# Minibinder mutations against an acyl-CoA dehydrogenase/oxidase domain protein

The target was an acyl-CoA dehydrogenase/oxidase C-terminal domain-containing protein from Pseudomonadota.

Target sequence: MMSRLVPSICLGEEGRGLKLALETLGRIRLAQVCARAVGKATRVQKLSIDYASQRSQFNQTLDQFQLIQQMLADSAMEINAARLTVLQTAWEADQGQDVKARISMAKVQASEMLGRVVDRGVQILGGLGYCKDLPMERYYRDSRIYRIYDGTSEIHRTVIAKNLSHGNSSLYQIPLNS

Starting binder sequence: FYRVIQLAIQAGDNELIYKKADLANYLVLKREYIARAAAGDEEAEEIIEEIEEEIEELEEEIEEMLRQ

Folding the sequences together gives this model.
Amino acid sequence: MMSRLVPSICLGEEGRGLKLALETLGRIRLAQVCARAVGKATRVQKLSIDYASQRSQFNQTLDQFQLIQQMLADSAMEINAARLTVLQTAWEADQGQDVKARISMAKVQASEMLGRVVDRGVQILGGLGYCKDLPMERYYRDSRIYRIYDGTSEIHRTVIAKNLSHGNSSLYQIPLNS
Amino acid sequence: FYRVIQLAIQAGDNELIYKKADLANYLVLKREYIARAAAGDEEAEEIIEEIEEEIEELEEEIEEMLRQ
Repeated sequence: MMSRLVPSICLGEEGRGLKLALETLGRIRLAQVCARAVGKATRVQKLSIDYASQRSQFNQTLDQFQLIQQMLADSAMEINAARLTVLQTAWEADQGQDVKARISMAKVQASEMLGRVVDRGVQILGGLGYCKDLPMERYYRDSRIYRIYDGTSEIHRTVIAKNLSHGNSSLYQIPLNS
Repeated sequence: FYRVIQLAIQAGDNELIYKKADLANYLVLKREYIARAAAGDEEAEEIIEEIEEEIEELEEEIEEMLRQ
């Protein structure tokens, strides 16, 4: 059951009212879509790991086969990257930074990551026919809904690209490591 | 806000925790708009009313879930 979006009607600062509306919707989107996608993907990953460590074929647990190992590792890397993006975005918002474009990045990244993690989970848990006893149908439906809810991935990519064209270097120049 | 996001990430598939995180987020947003209204933002009151409607719906949903 999804919350309604809060539309902006602020007219106190011309043009600023529209920006304030998008910032408010972004705070809602980060929590209700992006963070939830990361949380659900984490749940699917745990189910996949637990199953692969206990289920055996050819006298080995599934997690001993390289194809399964690859799927678990890819999901772990993608979940980790999305989680860090979502948390960084929330931290930047608390610092007073304009996170509108980064929220669009987080939305695309988290929603598309959830789809890939669910697809891998279905494969690990024995394909579509063997997953009837688990909530994989709900996770599969959630992954599709999150891509559409609050704007499609295509719309958000347009927001990101327009921000890059207007000189927003923070989308590619943040310190990441050394 | 960061803590609200952490709660939502940690919820996994727990719908009650998600709704509590949503409520916390709306309460923060409501407080921000109350401050804007006090500073003279004439449109903030309507946004506050919309946020209050979402809060009321969430509180009812959470109470119903806790009775189960």

All structures and binding changes described here were predicted computationally, not observed in experiments.

## 1. N25L

The N25L mutant's predicted grip on the target was tighter than the starting design's. Asn25, in the binder's second helix, had hydrogen-bonded to the backbone of target Arg27, whereas leucine packed against target Ile28, Ala31 and Gln32. Covering this largely nonpolar patch probably outweighed losing the bond and the packing by binder Asp22 and Tyr26. The mutant became the reference.

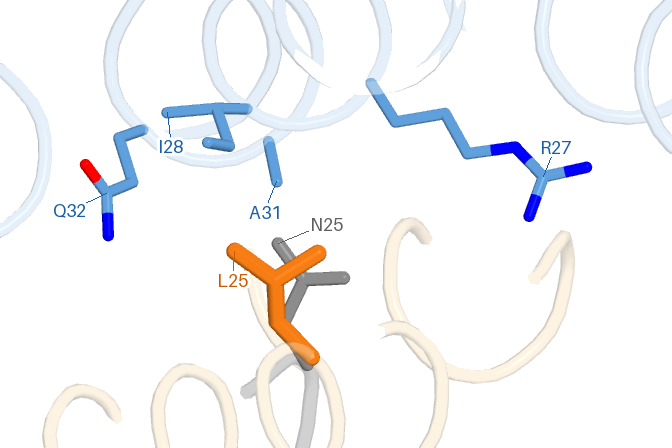
N25L beside target Arg27, Ile28, Ala31 and Gln32, with the old side chain gray, the new one orange and target residues blue. These views use one predicted model apiece and draw its polar contacts as dashes; the text follows the consensus of the predictions, so the two can differ.

## 2. Y18Q+V28Y

Modeling suggested that, upon Y18Q+V28Y, the binder gained affinity. In its second helix, Gln18 only grazed target Arg36, against which tyrosine had packed. Tyr28, however, packed and hydrogen-bonded with target Arg27, which valine had scarcely reached. That contact was a plausible source of the gain, although neither mutation was tested alone. Both entered the reference.

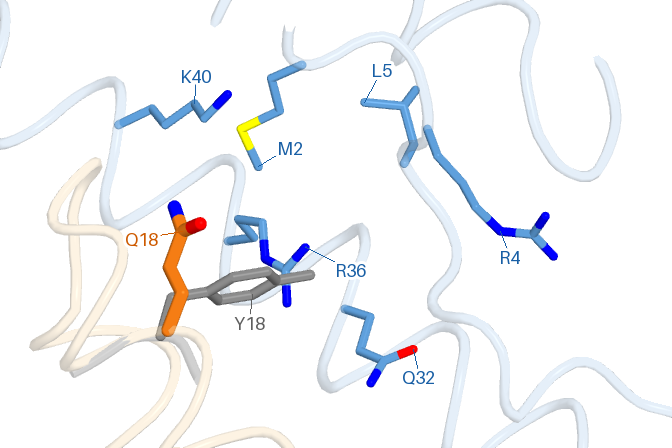
Y18Q with target residues including Gln32, Arg36 and Lys40.

## 3. L25I+E46D+E54M

In predicted binding, L25I+E46D+E54M was severely impaired, and it was discarded. Binder Ile25 kept target Ala31 but lost Ile28 and Gln32, perhaps because isoleucine branches closer to the backbone than leucine. In the third helix, Asp46 and Met54 made no stable target contact, where Glu46 had brushed target Leu18 and Glu54 had hydrogen-bonded to target Ser8. No single mutation could be blamed.

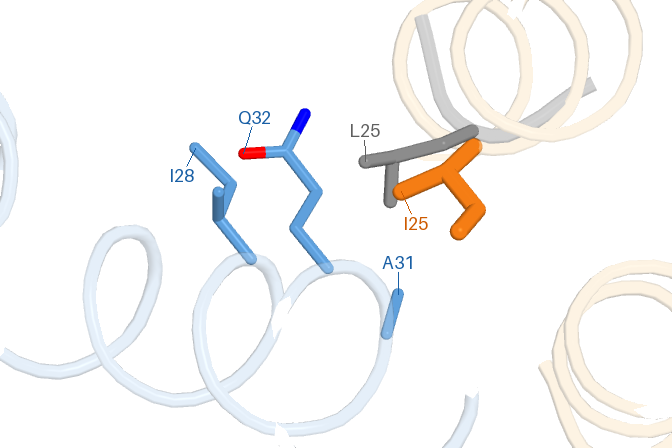
L25I with target Ile28, Ala31 and Gln32.

## 4. A8Y+Q18Y

The binder was altered by A8Y+Q18Y, which left its modeled grip about as it was. In the first helix, Tyr8 packed on target Ala31, Gln32, Ala35 and Arg36, a surface alanine had hardly touched. The restored Tyr18 packed on target Arg36 and hydrogen-bonded to its backbone. Binder Leu25 lost target Ile28, possibly offsetting these additions. The reference was retained.

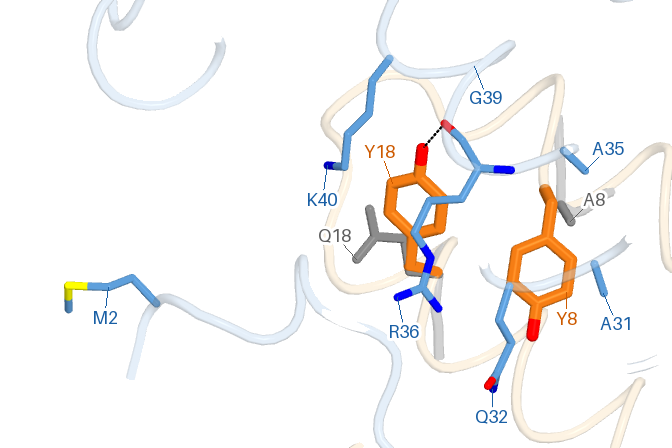
A8Y and Q18Y with target residues including Ala31, Gln32, Ala35 and Arg36.

## 5. A8E

The A8E mutant's computed grip was essentially no tighter or looser than the reference's. Unlike alanine, Glu8 packed on target Ala31 and formed a salt bridge with target Arg36. This may have been canceled out as binder Leu25 again lost target Ile28 and binder Asp13 approached the like-charged target Asp142. The mutant was not adopted.

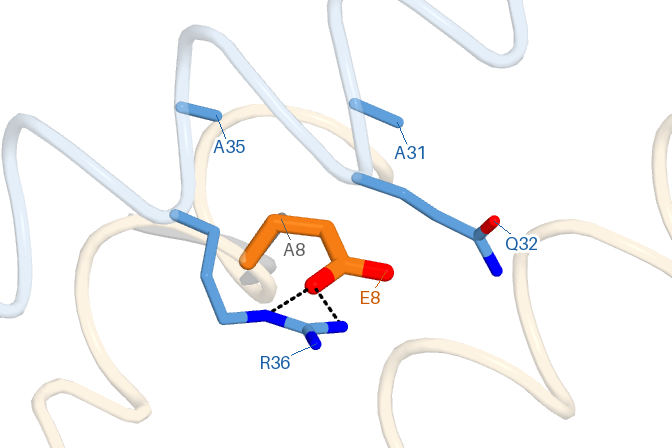
A8E with target Ala31, Gln32, Ala35 and Arg36.

## 6. E54R

Modeling indicated that the binder roughly retained its affinity upon E54R. Arginine gave up the glutamate's hydrogen bond to target Ser8 and found no lasting partner, while binder Ile47 gained packing on target Lys19. Tolerance of a charge reversal suggested that the bond mattered little. The reference stood.

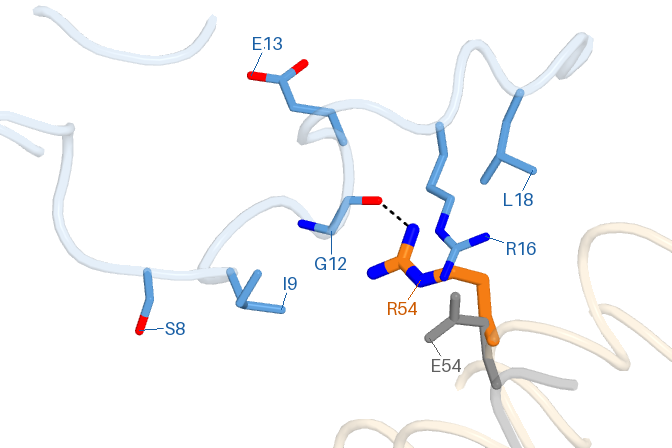
E54R with target residues including Ser8, Glu13 and Arg16.

## 7. A8D+E50M

Binding was predicted to be greatly impaired by A8D+E50M, which was rejected. Binder Ala8 had lain near target Ala31, Ala35 and Arg36, and Glu50, in the third helix, had packed on target Leu18. The mutant could not be placed reliably on the target, so contacts offered no explanation. Aspartate's low helix propensity was one possible factor.

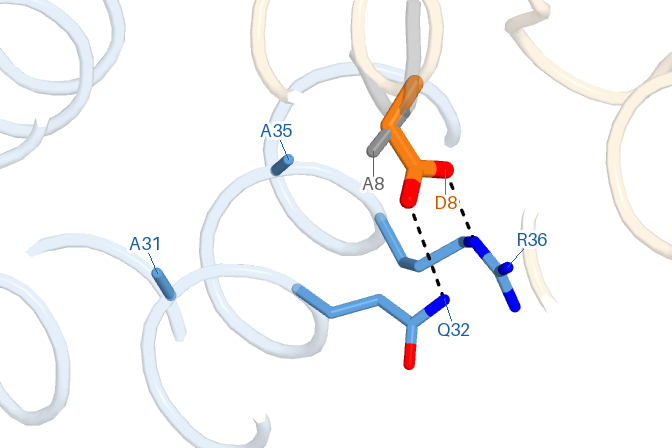
A8D with target Ala31, Gln32, Ala35 and Arg36.

## 8. I47R

Introducing I47R kept the binder's expected grip much as it was. Ile47, in the third helix, had only skimmed target Leu18, Lys19 and Leu20. Arginine packed on Lys19 and hydrogen-bonded to its backbone, but polar contacts at an interface edge compete with water and may add little. The reference was unchanged.

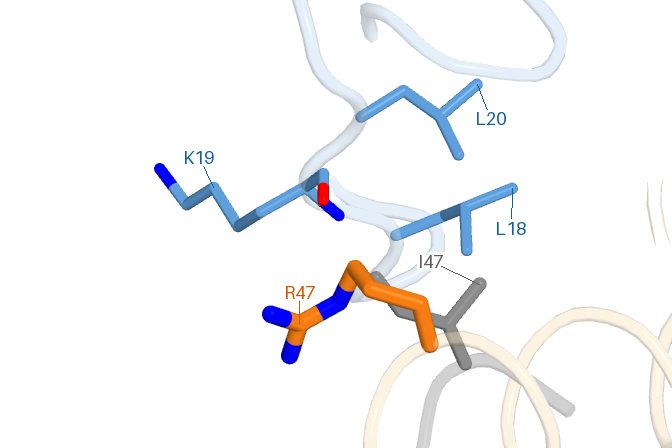
I47R with target Leu18, Lys19 and Leu20.

## 9. F1W

The F1W mutant's predicted grip was far looser than the reference's. The binder's N-terminal Phe1 had nestled among target Arg27, Leu30, Ala90 and Ala93. Tryptophan kept the backbone hydrogen bond to target Asp94, but exchanged Leu30 and Ala93 for Ile28, and binder Leu25 lost target Ala31 and Gln32. The larger ring probably fitted poorly and disturbed neighboring packing. Phe1 was kept.

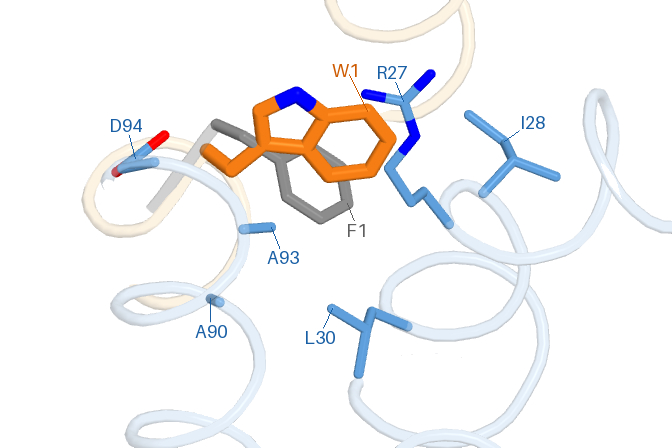
F1W with target Arg27, Ile28, Leu30, Ala90, Ala93 and Asp94.

## 10. A8I+Y28F+L29D

According to the model, the binder lost much of its affinity upon A8I+Y28F+L29D. No dependable bound arrangement emerged, so any explanation was tentative. Isoleucine added bulk at binder position 8, Phe28 lacked a hydroxyl for bonding to target Arg27, and Asp29 put a charge where leucine had packed on target Thr24 and Ile28. None was carried forward.

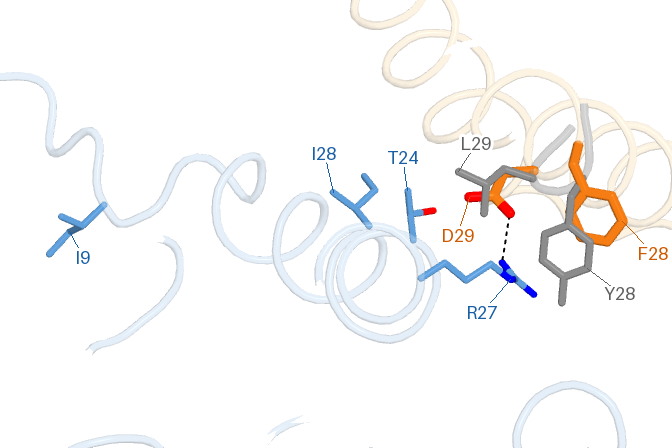
L29D and Y28F with target Ile9, Thr24, Arg27 and Ile28.

## 11. Y33K

In modeled binding, Y33K was practically unchanged. Tyr33, in the binder's second helix, had packed and hydrogen-bonded with target Thr24. Lysine preserved a hydrogen bond there and packed on target Leu20 instead, suggesting that the ring was dispensable. The reference remained in place.

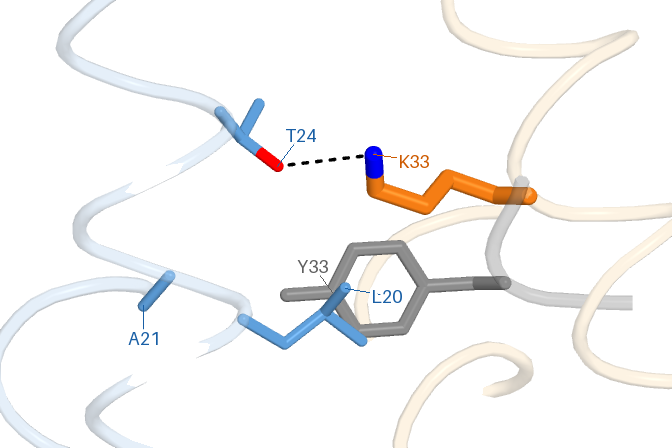
Y33K with target Leu20, Ala21 and Thr24.

## 12. F1L

The binder was modified by F1L, and its predicted grip stayed about the same. Leucine kept target Ala90 and the backbone bond to Asp94 but lost Arg27, Leu30 and Ala93, while binder Leu29 picked up target Arg27. The site apparently tolerated a smaller hydrophobic residue more readily than a larger one. The mutation was not adopted.

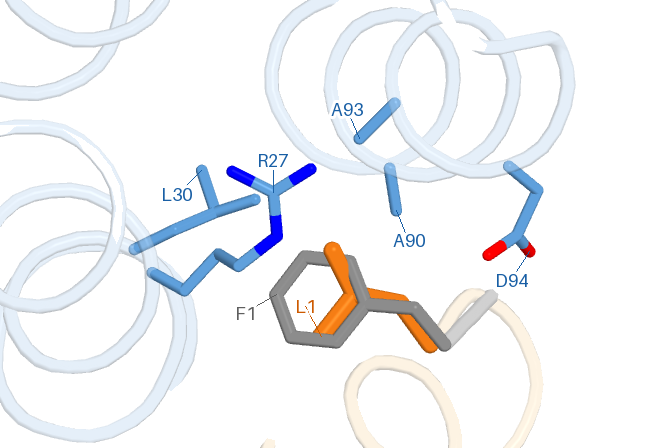
F1L with target Arg27, Leu30, Ala90, Ala93 and Asp94.

## 13. I9F

The I9F mutant's computed grip was looser than the reference's. Ile9, in the binder's first helix, had packed on target Ala35 and Leu87, and phenylalanine additionally reached Val38, Arg83 and Val86. The wider contact did not explain the loss, though the rigid ring may have crowded the site. Ile9 stayed.

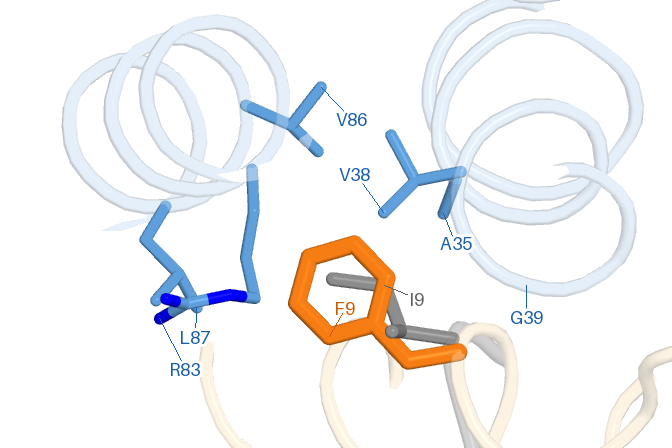
I9F with target residues including Ala35, Val38, Arg83, Val86 and Leu87.

## 14. G12A

Modeling suggested that G12A cost the binder affinity. Gly12, in the loop after its first helix, had lightly touched target Gly39 and Lys40, and alanine packed on Gly39. The loop may need a backbone conformation that glycine adopts most easily. The mutant was rejected.

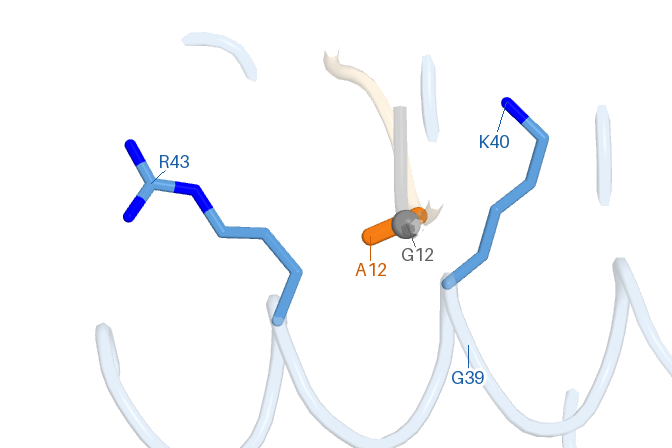
G12A with target Gly39, Lys40 and Arg43.

## 15. A8E+Y33N+E54R

Predicted binding improved with A8E+Y33N+E54R. Binder Glu8 again packed on target Ala31 and paired with Arg36, Asn33 kept a hydrogen bond to target Thr24 without tyrosine's packing, and Arg54 lost the bond to target Ser8. Binder Ile9, Gln18 and Leu29 gained packing on target Val38, Arg36 and Arg27, respectively. A8E and E54R had each been neutral alone, so the gain could have reflected Y33N or the combination. This mutant became the reference.

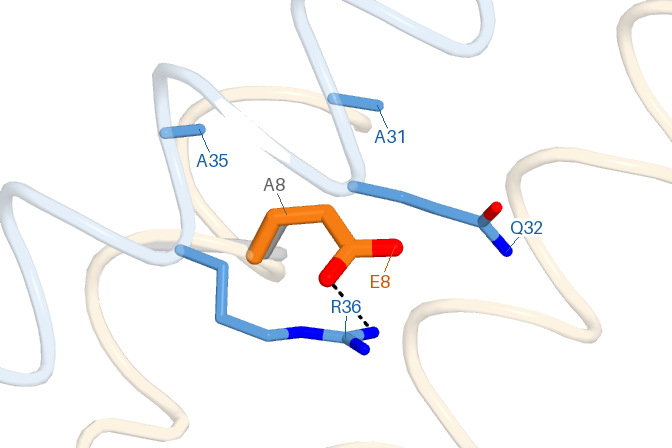
A8E with target Ala31, Gln32, Ala35 and Arg36.

## 16. Y2F+D13N+I47A

The binder was altered by Y2F+D13N+I47A, and its modeled grip loosened sharply. Phe2 preserved tyrosine's contacts with target Leu87, Ala90, Trp91 and Asp94, while Ala47 largely withdrew from target Leu20. In the binder's loop, Asn13 kept target Tyr139 but lost aspartate's salt bridges to Lys40 and Arg138. Removing that charge was the likeliest cause, although it was not isolated. The reference was retained.

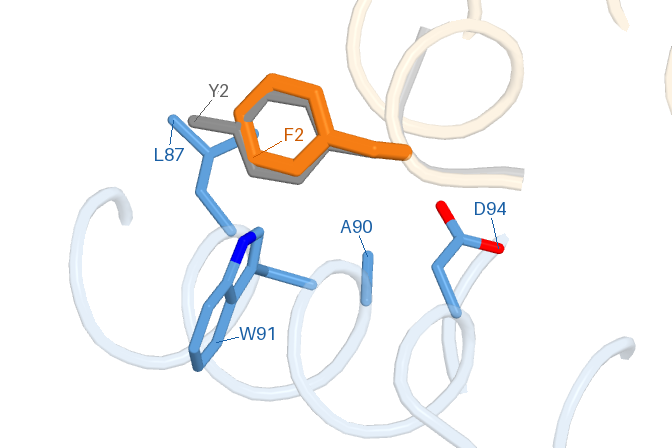
Y2F with target Leu87, Ala90, Trp91 and Asp94.

## 17. G12S+Y28W

The G12S+Y28W mutant's predicted grip was weaker than the reference's. Binder Ser12 made no persistent target contact, and Trp28 packed on target Arg27 without tyrosine's hydrogen bond. Binder Ile5 and Ile9 also lost target Ala35 and Val38, respectively. The result was consistent with a preference for Gly12, but either mutation could have contributed. Neither was kept.

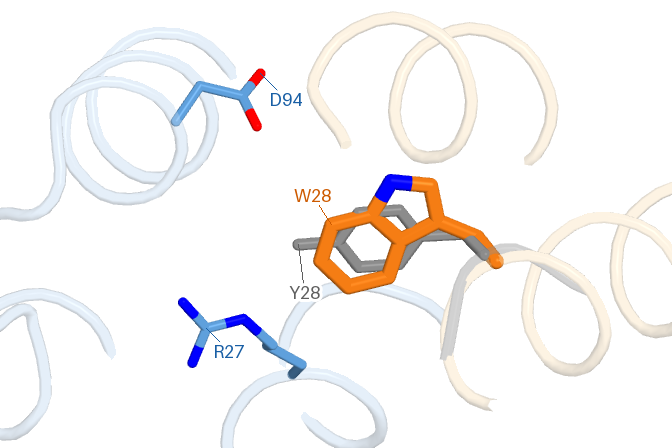
Y28W with target Arg27 and Asp94.

## Final design and target preferences

The best design was mutant 15, which carried A8E+Y18Q+N25L+V28Y+Y33N+E54R. It was predicted to bind far better than the starting design, with a confidently modeled interface.

Final binder sequence: FYRVIQLEIQAGDNELIQKKADLALYLYLKRENIARAAAGDEEAEEIIEEIEERIEELEEEIEEMLRQ

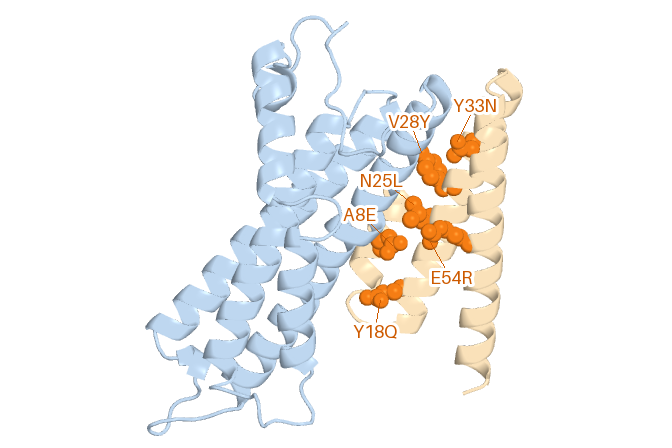
The final complex, with the target pale blue, the binder pale orange and side chains differing from the start as orange spheres.

The predictions favored a core of moderately sized hydrophobic and aromatic side chains. Binder Phe1 (or leucine), Tyr2, Ile5 and Ile9 covered the surface around target Leu30, Ala35, Leu87 and Ala90. Binder Leu25, the only mutation to help on its own, and Leu29 covered the stretch from target Thr24 to Gln32.

Around this core, the predictions favored glycine at binder position 12 and, on evidence from combined mutations, aspartate at 13 facing target Lys40 and Arg138, and tyrosine at 28 against target Arg27. Glutamate at binder position 8 complemented target Arg36, and position 33 accepted several hydrogen-bonding partners for target Thr24. Binder positions 47 and 54 tolerated arginine.

The predictions argued against tryptophan at binder position 1, phenylalanine at 9 and alanine at 12. Less certainly, they disfavored aspartate or isoleucine at 8, isoleucine at 25, a charge at 29 and loss of the charge at 13. Additional contacts alone did not reliably improve predicted binding.